The target was a DUF4410 domain-containing protein from Bacteroidaceae, possibly just one domain of it. Its site combined largely hydrophobic loops with a helical stretch rich in positive charge.

Target sequence: MKKITLLLIALCLAIHIKAQGETLKELVAEGNKAYVEFVDVKKNIPEAQEAIHNILVGEEWNRWQLVDSKEEADFILKVSVEKKGVNLLSLASDGARVRVIAEVSDLNGKRLWKSKRYQGNASIFTGFSALDDAMRKLVRRALKKGLLEESEK

Starting 77-residue minibinder: GIYLSYEEREKFKRTFIRKYREYVEKNGIPPENLKITYELLVKEFVEYLRDELDLDESEDANKALTELADSLLKDYQ

Predicted starting complex, target first:
């Protein structure tokens, strides 16, 4: 009786510890299904939703299958976008700034990872809009450097 | 510091000069505003270099990029 009870408790603890320790890496693995949750913070850049989907399946990333519902997904990628006002020191015509943050959550809504905030700016040197620049930084900075390094710990 | 080959340095330098001249011409920048325009474009150029060289936003990277931009453009102005 007491030996069986201790064995069951130890097994439950081992299962619980293992699941917690591998959750981020397993969720964001290559080929997994991501549900992308788009947040337009100021409700003024709806075109960012398509831009996010396009960059995530573009040549620089194309790691996950994007699905249309949480029920089909392995994890939730929340991408929050905020279009800021004019930067008076910018030489770009509109001076727009676009900030992006990415977060990974499991299907229960538990956040497992959150990126730094990155800002895209329009540039005469590249010809990129602020949104295009923010999308490049989402992949190159938040995902490739931030998420992948954290998931491999 | 940031190491660039002679060819890479010349490419970046020519890119800045071309874009600065195009901007000044397109926008009709008068002579009295050329200095401030140049200074603002150098700031954008630093961000361009950051992206091209895949550097982060650390203080060390910011210092190195500013020094690189200054070095690239030392003799132009």
């Amino acid at each position: 009786m007491k030996k069986i009870t201790l064995l069951l408790i130890a097994l439950c603890l081992a299962i619980h510890i293992k699941a917690q320790g591998e959750t981020l890496k397993e969720l964001v693995a290559e080929g997994n299904k991501a549900y992308v949750e788009f947040v337009d913070v100021k409700k003024n850049i709806p075109e960012a939703q398509e831009a996010i989907h396009n960059i995530l399946v573009g040549e620089e990333w194309n790691r996950w299958q994007l699905v249309d519902s949480k029920e089909e997904a392995d994890f939730i990628l929340k991408v929050s976008v905020e279009k800021k006002g004019v930067n008076l020191l910018s030489l770009a015509s509109d001076g727009a700034r676009v900030r992006v943050i990415a977060e990974v959550s499991d299907l229960n809504g538990k956040r497992l990872w959150k990126s730094k905030r990155y800002q895209g700016n329009a540039s005469i040197f590249t010809g990129f809009s602020a949104l295009d620049d923010a999308m490049r930084k989402l992949v190159r900075r938040a995902l490739k450097k931030g998420l992948l390094e954290e998931s491999e710990k | 510091g940031i190491y660039l080959s002679y060819e890479e340095r010349e490419k970046f330098k020519r890119t800045f000069i071309r874009k600065y001249r195009e901007y000044v011409e397109k926008n009709g920048i008068p002579p009295e505003n050329l200095k401030i325009t140049y200074e603002l474009l150098v700031k954008e150029f630093v961000e361009y270099l950051r992206d091209e060289l895949d550097l982060d936003e650390s203080e060390d990277a910011n210092k190195a990029l500013t020094e690189l931009a200054d070095s690239l453009l030392k003799d132009y102005q």

The target's loops contributed L91, A122, I124, F125 and T126, and its helical part D133, R136, K137, R140, R141 and K145. Below, residues numbered up to 77 are the binder's, and higher numbers are the target's. All structures and binding outcomes here were computed, not measured. Each design was built on the best one so far, called the reference, and compared with it.

## Design 1: Y23M + D51R

Computed binding went down with Y23M + D51R. In the reference, Y23 in the binder's first helix rested on target L91, while D51 in the second formed a salt bridge with R141, despite lying near the like-charged D133. The variant could not be placed reliably. Methionine removed an aromatic ring and arginine reversed a charge beside a basic surface, so either could have hurt.

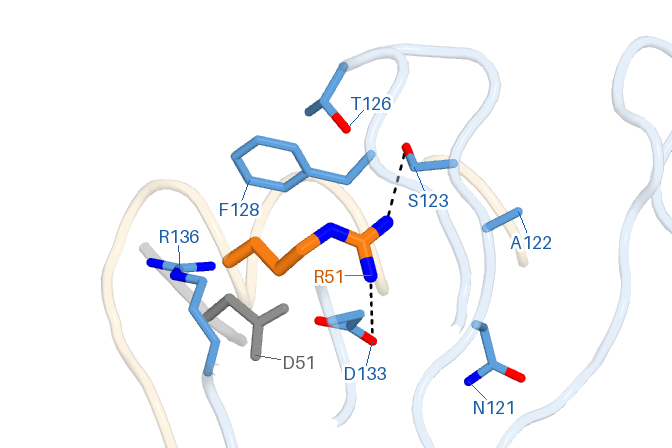
D51R near target D133 and R136, with the old side chain gray, the new one orange and target residues blue. These views use one predicted model apiece and draw its polar contacts as dashes; the text counts only contacts that most of the models share.

## Design 2: T37V + E44Y

T37V + E44Y came out behind in the prediction. Both sat in the second helix, where T37 only grazed target L91, but E44 hydrogen-bonded to the L91 backbone and leaned on F125. No dependable model of the new complex emerged. Replacing the carboxylate with a bulky ring seemed the likelier problem, though the two substitutions were not separated.

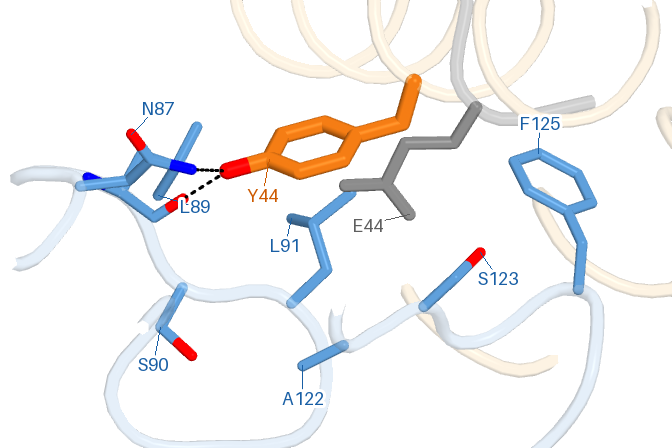
E44Y with target S90, L91 and F125.

## Design 3: F16I + Y48T

Predicted affinity was much lower for F16I + Y48T. F16, from the first helix, and Y48, from the second, had both pressed against target F125, with Y48 also reaching T126. The variant's position was uncertain, but two shorter, branched side chains plausibly covered the target's ring less well than two aromatics.

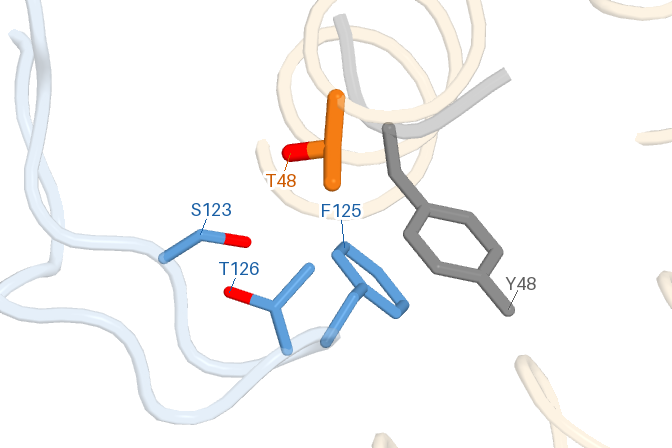
Y48T laid onto the earlier design's pose, beside target S123, F125 and T126.

## Design 4: L40A + R50Q

With L40A + R50Q, computed binding fell. In the second helix, L40 had lain against target L91, whereas R50 made only marginal contact with R141. The prediction did not settle on an arrangement. Alanine has little of leucine's hydrophobic reach, which may have left L91 less covered, although R50Q could also have contributed.

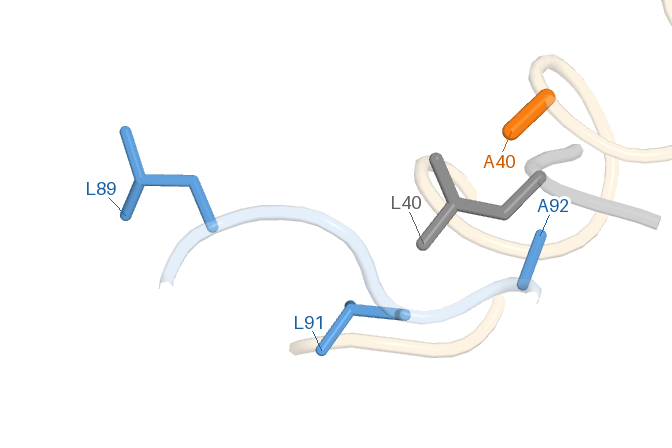
L40A with target L89, L91 and A92.

## Design 5: F45I + D51L

F45I + D51L finished far behind in the prediction. F45 in the second helix had been another aromatic partner of target F125, and D51 had paired with R141. There was no trustworthy structure to inspect. The substitutions removed a ring and a charge together, potentially weakening both parts of the interface.

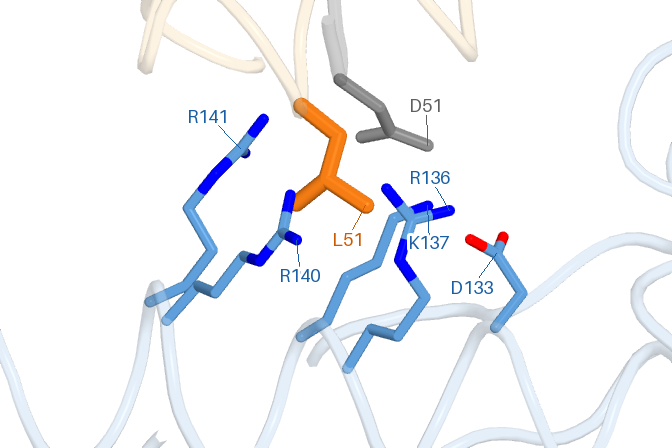
D51L among target D133, R136, K137, R140 and R141.

## Design 6: K19I + Y48L

Computed binding dropped sharply for K19I + Y48L. K19 in the first helix had lain across target I124 and F125, and Y48 against F125 and T126. The new contacts could not be established. Leucine preserved hydrophobic character at 48 but lacked tyrosine's flat face, a possible explanation that could not be separated from K19I.

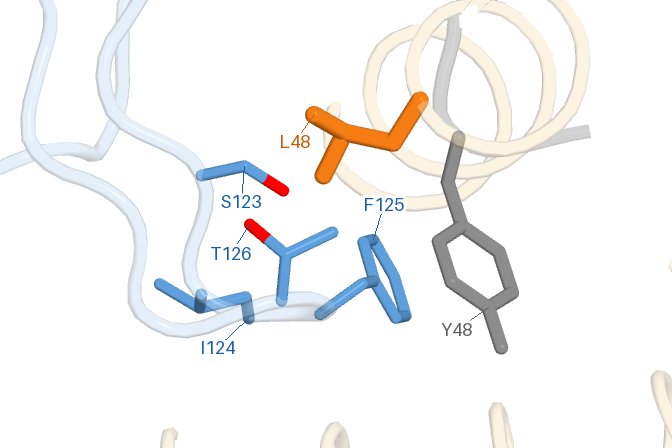
Y48L laid onto the earlier design's pose, near target I124, F125 and T126.

## Design 7: E47Q + D54E

Predicted affinity was higher with E47Q + D54E. E47 in the second helix had no stable partner, while Q47 rested against target N121. In the following loop, D54 had formed salt bridges with R141 and K145 and a backbone hydrogen bond to K145. The longer E54 kept the K145 salt bridge and lay against R141.

Nearby, D51 traded its salt bridge with R141 for a backbone hydrogen bond, and L55 lost its own bond to that arginine. Closer packing may have outweighed the lost polar contacts. Both substitutions went into the new reference.

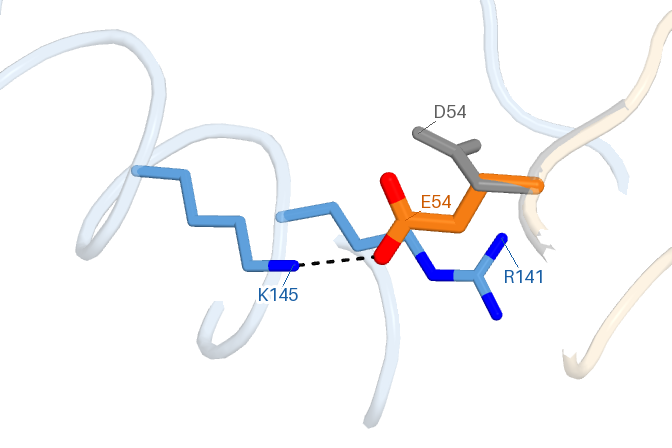
D54E with target R141 and K145, the old binder laid onto the new pose.

## Design 8: D51W + E57N

D51W + E57N sent computed binding steeply down. In the updated reference, D51 hydrogen-bonded to target N121, paired with K137 and bonded through its backbone to R141. Loop residue E57 had no consistent contact. The variant's placement was unreliable, but a large, neutral tryptophan could not have reproduced that salt bridge.

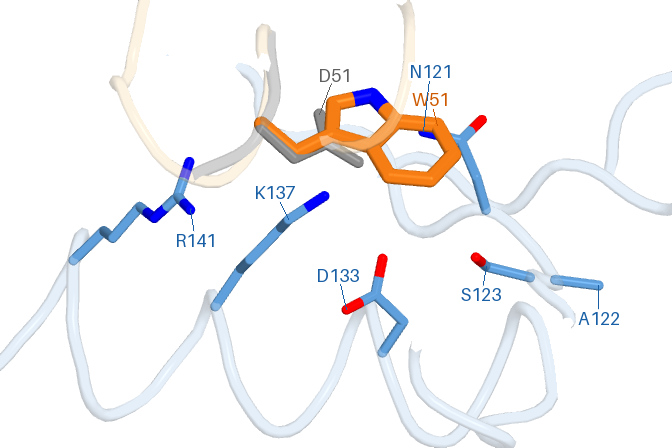
D51W laid onto the earlier design's pose, near target N121, D133, K137 and R141.

## Design 9: E44L + Q47N

The prediction put E44L + Q47N far behind. E44 had hydrogen-bonded to target S90 and the L91 backbone while touching F125, and Q47 had met N121. No clear binding arrangement was found. Leucine's side chain cannot hydrogen-bond, and the shorter asparagine may have fallen short of N121.

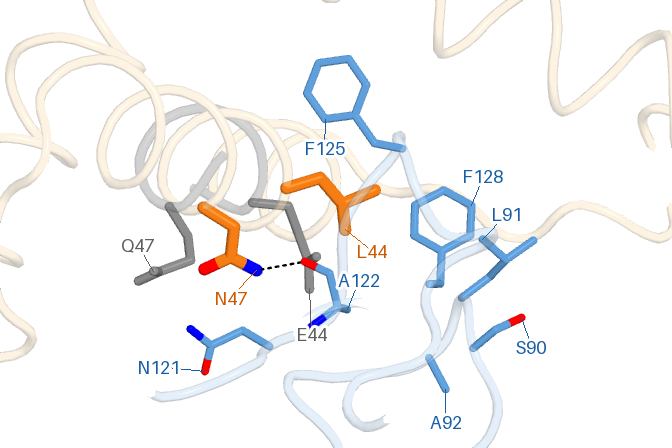
E44L + Q47N with target S90, L91, N121 and F125.

## Design 10: L41W + E52D

Predicted affinity was lower for L41W + E52D. L41 in the second helix had contacted target L91, I124 and F125, and W41 kept L91 and F125 but lost I124. E52, later in that helix, had brushed R141, while D52 had no lasting partner.

Although L40 picked up L89, F16 came away from F125, Y23 from L91 and E44 from S90. That suggested the bulky indole had pushed its neighbours off the target's loops.

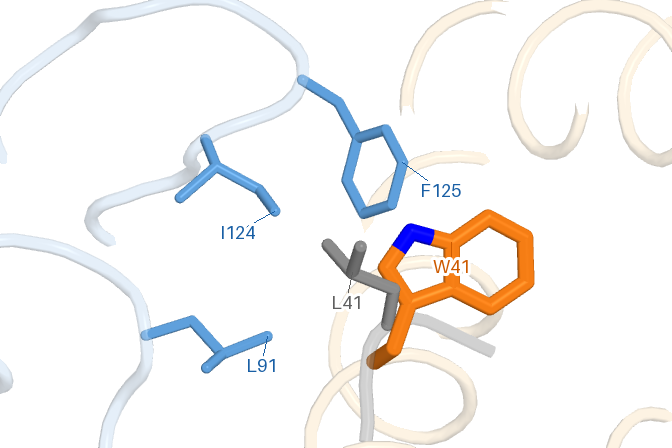
L41W against target L91, I124 and F125.

## Design 11: D51W + E52A

Computed binding went down a long way with D51W + E52A. W51 lay against target T126, F128 and R136, abandoning the aspartate's links to N121, K137 and R141. A52 lost the glutamate's faint contact with R141.

E57 gained a salt bridge with R141, but L41 left F125, E44 stopped packing against S90, and E54 against R141. Both designs containing W51 fared very poorly, suggesting that added hydrophobic surface was no replacement for the aspartate.

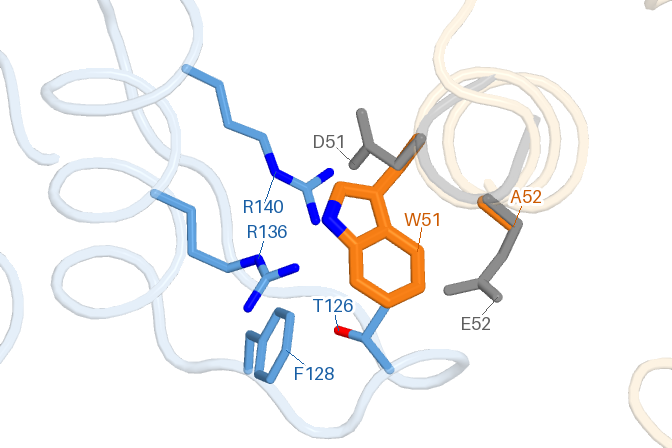
D51W + E52A near target T126, F128, R136 and R140, the old binder laid onto the new pose.

## Design 12: K19V + E57D

K19V + E57D came out ahead in the prediction. V19 touched target I124 and F125, as lysine had, and neither acid at 57 had a regular partner. Around them, Y23 gained I124, and L41 and E44 gained A92, while L41 lost I124 and both lost F125.

Valine may have offered a compact hydrophobic surface without holding a charge against nonpolar residues. Isoleucine had been tried here only alongside Y48L, so the two were not directly comparable. The mixed contact changes did not settle the cause, and both substitutions were carried forward.

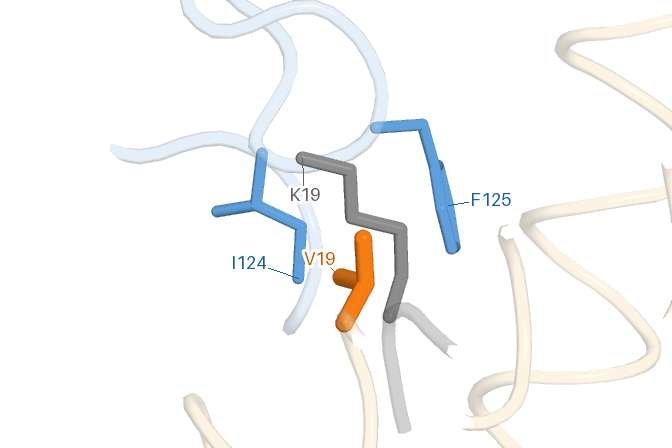
K19V beside target I124 and F125.

## Design 13: E44H + E52Y

Predicted affinity was far lower after E44H + E52Y. E44 had hydrogen-bonded to target S90 and the backbone of L91 and A92. H44 bonded to the L89 backbone instead, lying along L89, S90 and L91. E52 had by now formed a salt bridge with R136, whereas Y52 found no stable contact. L41 also exchanged A92 for I124. Losing both carboxylates plausibly cost more than the histidine recovered.

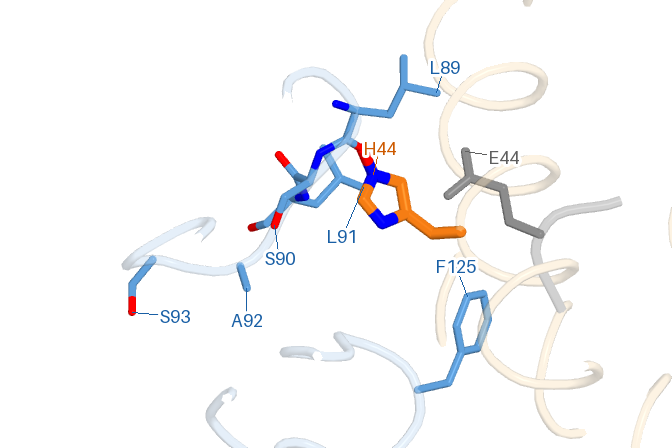
E44H along target L89, S90, L91 and A92.

## Design 14: L41I + E54L

Computed binding went up with L41I + E54L. L41 had been touching target L91 and A92, while I41 reached L91, I124 and F125. L54 gave up the glutamate's salt bridges with R141 and K145 and lay against R140 and R141, presumably using the nonpolar stems of those arginines.

The backbones of R50 and D51 gained hydrogen bonds to R141 and R140, respectively. E44 regained F125 but lost S90 and its bond to the L91 backbone. The binder seemed to have settled differently, with packing making up for lost polar contacts. The pair became part of the reference, with neither substitution tested alone.

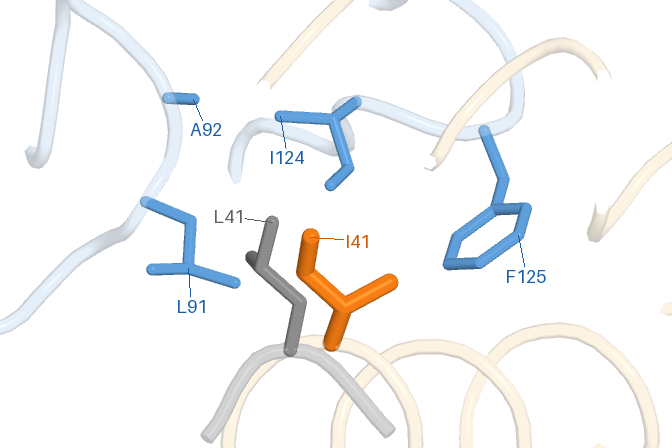
L41I with target L91, A92, I124 and F125.

## Design 15: V19M + L55D

V19M + L55D fell well behind in the prediction. V19 had sat against target I124 and F125, and loop residue L55 had bonded through its backbone to R141. The modelled complex was too uncertain to interpret. Methionine may have crowded the target's loop, or aspartate may have reshaped the binder's own loop despite having a suitable charge.

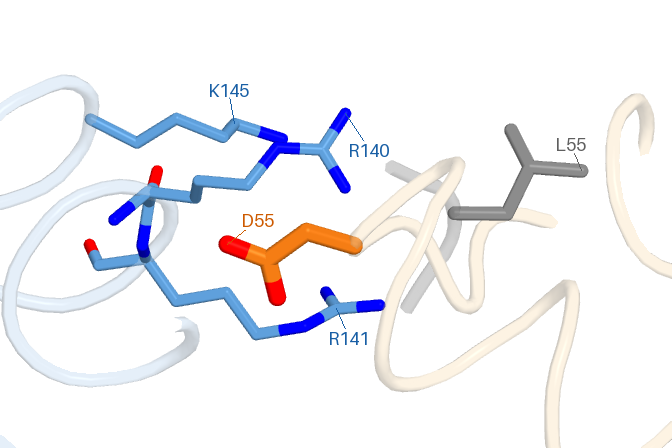
L55D laid onto the earlier design's pose, near target R140, R141 and K145.

## Design 16: F16L + Y48T

With F16L + Y48T, predicted affinity was much lower. L16 still touched target F125. T48 did too, but lost T126 and hydrogen-bonded to S123, while E44 gained contact with S123 and a bond to the I124 backbone. These additions did not compensate, probably because smaller side chains enclosed F125 less fully than the rings had.

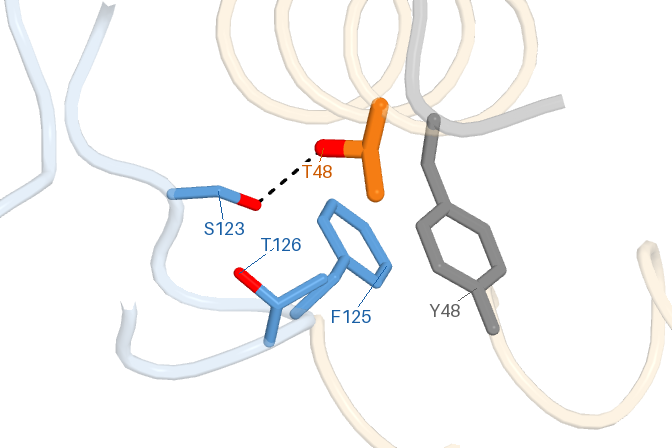
Y48T beside target S123, F125 and T126.

## What the target wants from a binder

The best design was design 14, carrying K19V + L41I + E47Q + D54L + E57D relative to the start. Its computed binding was far better than the starting design's, and its interface was modelled with confidence.

Final sequence: GIYLSYEEREKFKRTFIRVYREYVEKNGIPPENLKITYELIVKEFVQYLRDELLLDDSEDANKALTELADSLLKDYQ

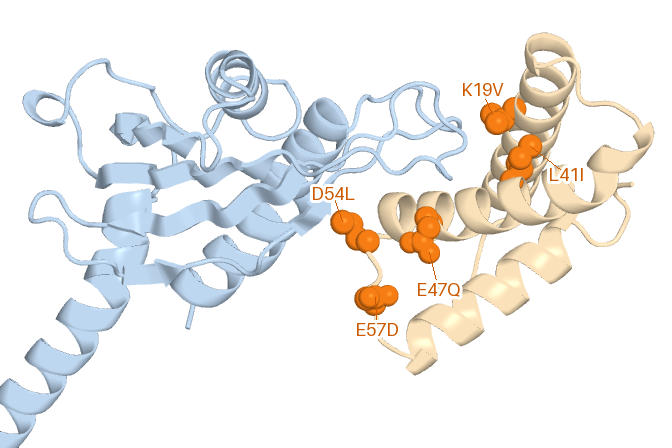
The final complex, with the target pale blue, the binder pale orange and side chains that differ from the start as orange spheres.

Because substitutions came in pairs, the lessons for single positions remained inferences. Around target L91, I124 and F125, the predictions favored aromatics at binder positions 16, 23, 45 and 48, supported by compact hydrophobic side chains: V19, L40 and I41. They also favored keeping glutamate at 44, as designs with tyrosine, leucine or histidine there all fell behind.

Against the basic helix, the predictions favored acids at 51 and 52, with D51 pairing with target K137 and R141, and E52 with R136. Position 54 did not need a charge, since leucine could lie along R140 and R141, while the backbones of R50, D51 and L55 supplied hydrogen bonds. Q47 and D57 arrived in improved designs but had no steady contact in the final interface.

The predictions argued against shrinking the aromatics around F125, putting tryptophan at 41, or replacing the acids at 44 and 51 with bulky or nonpolar residues.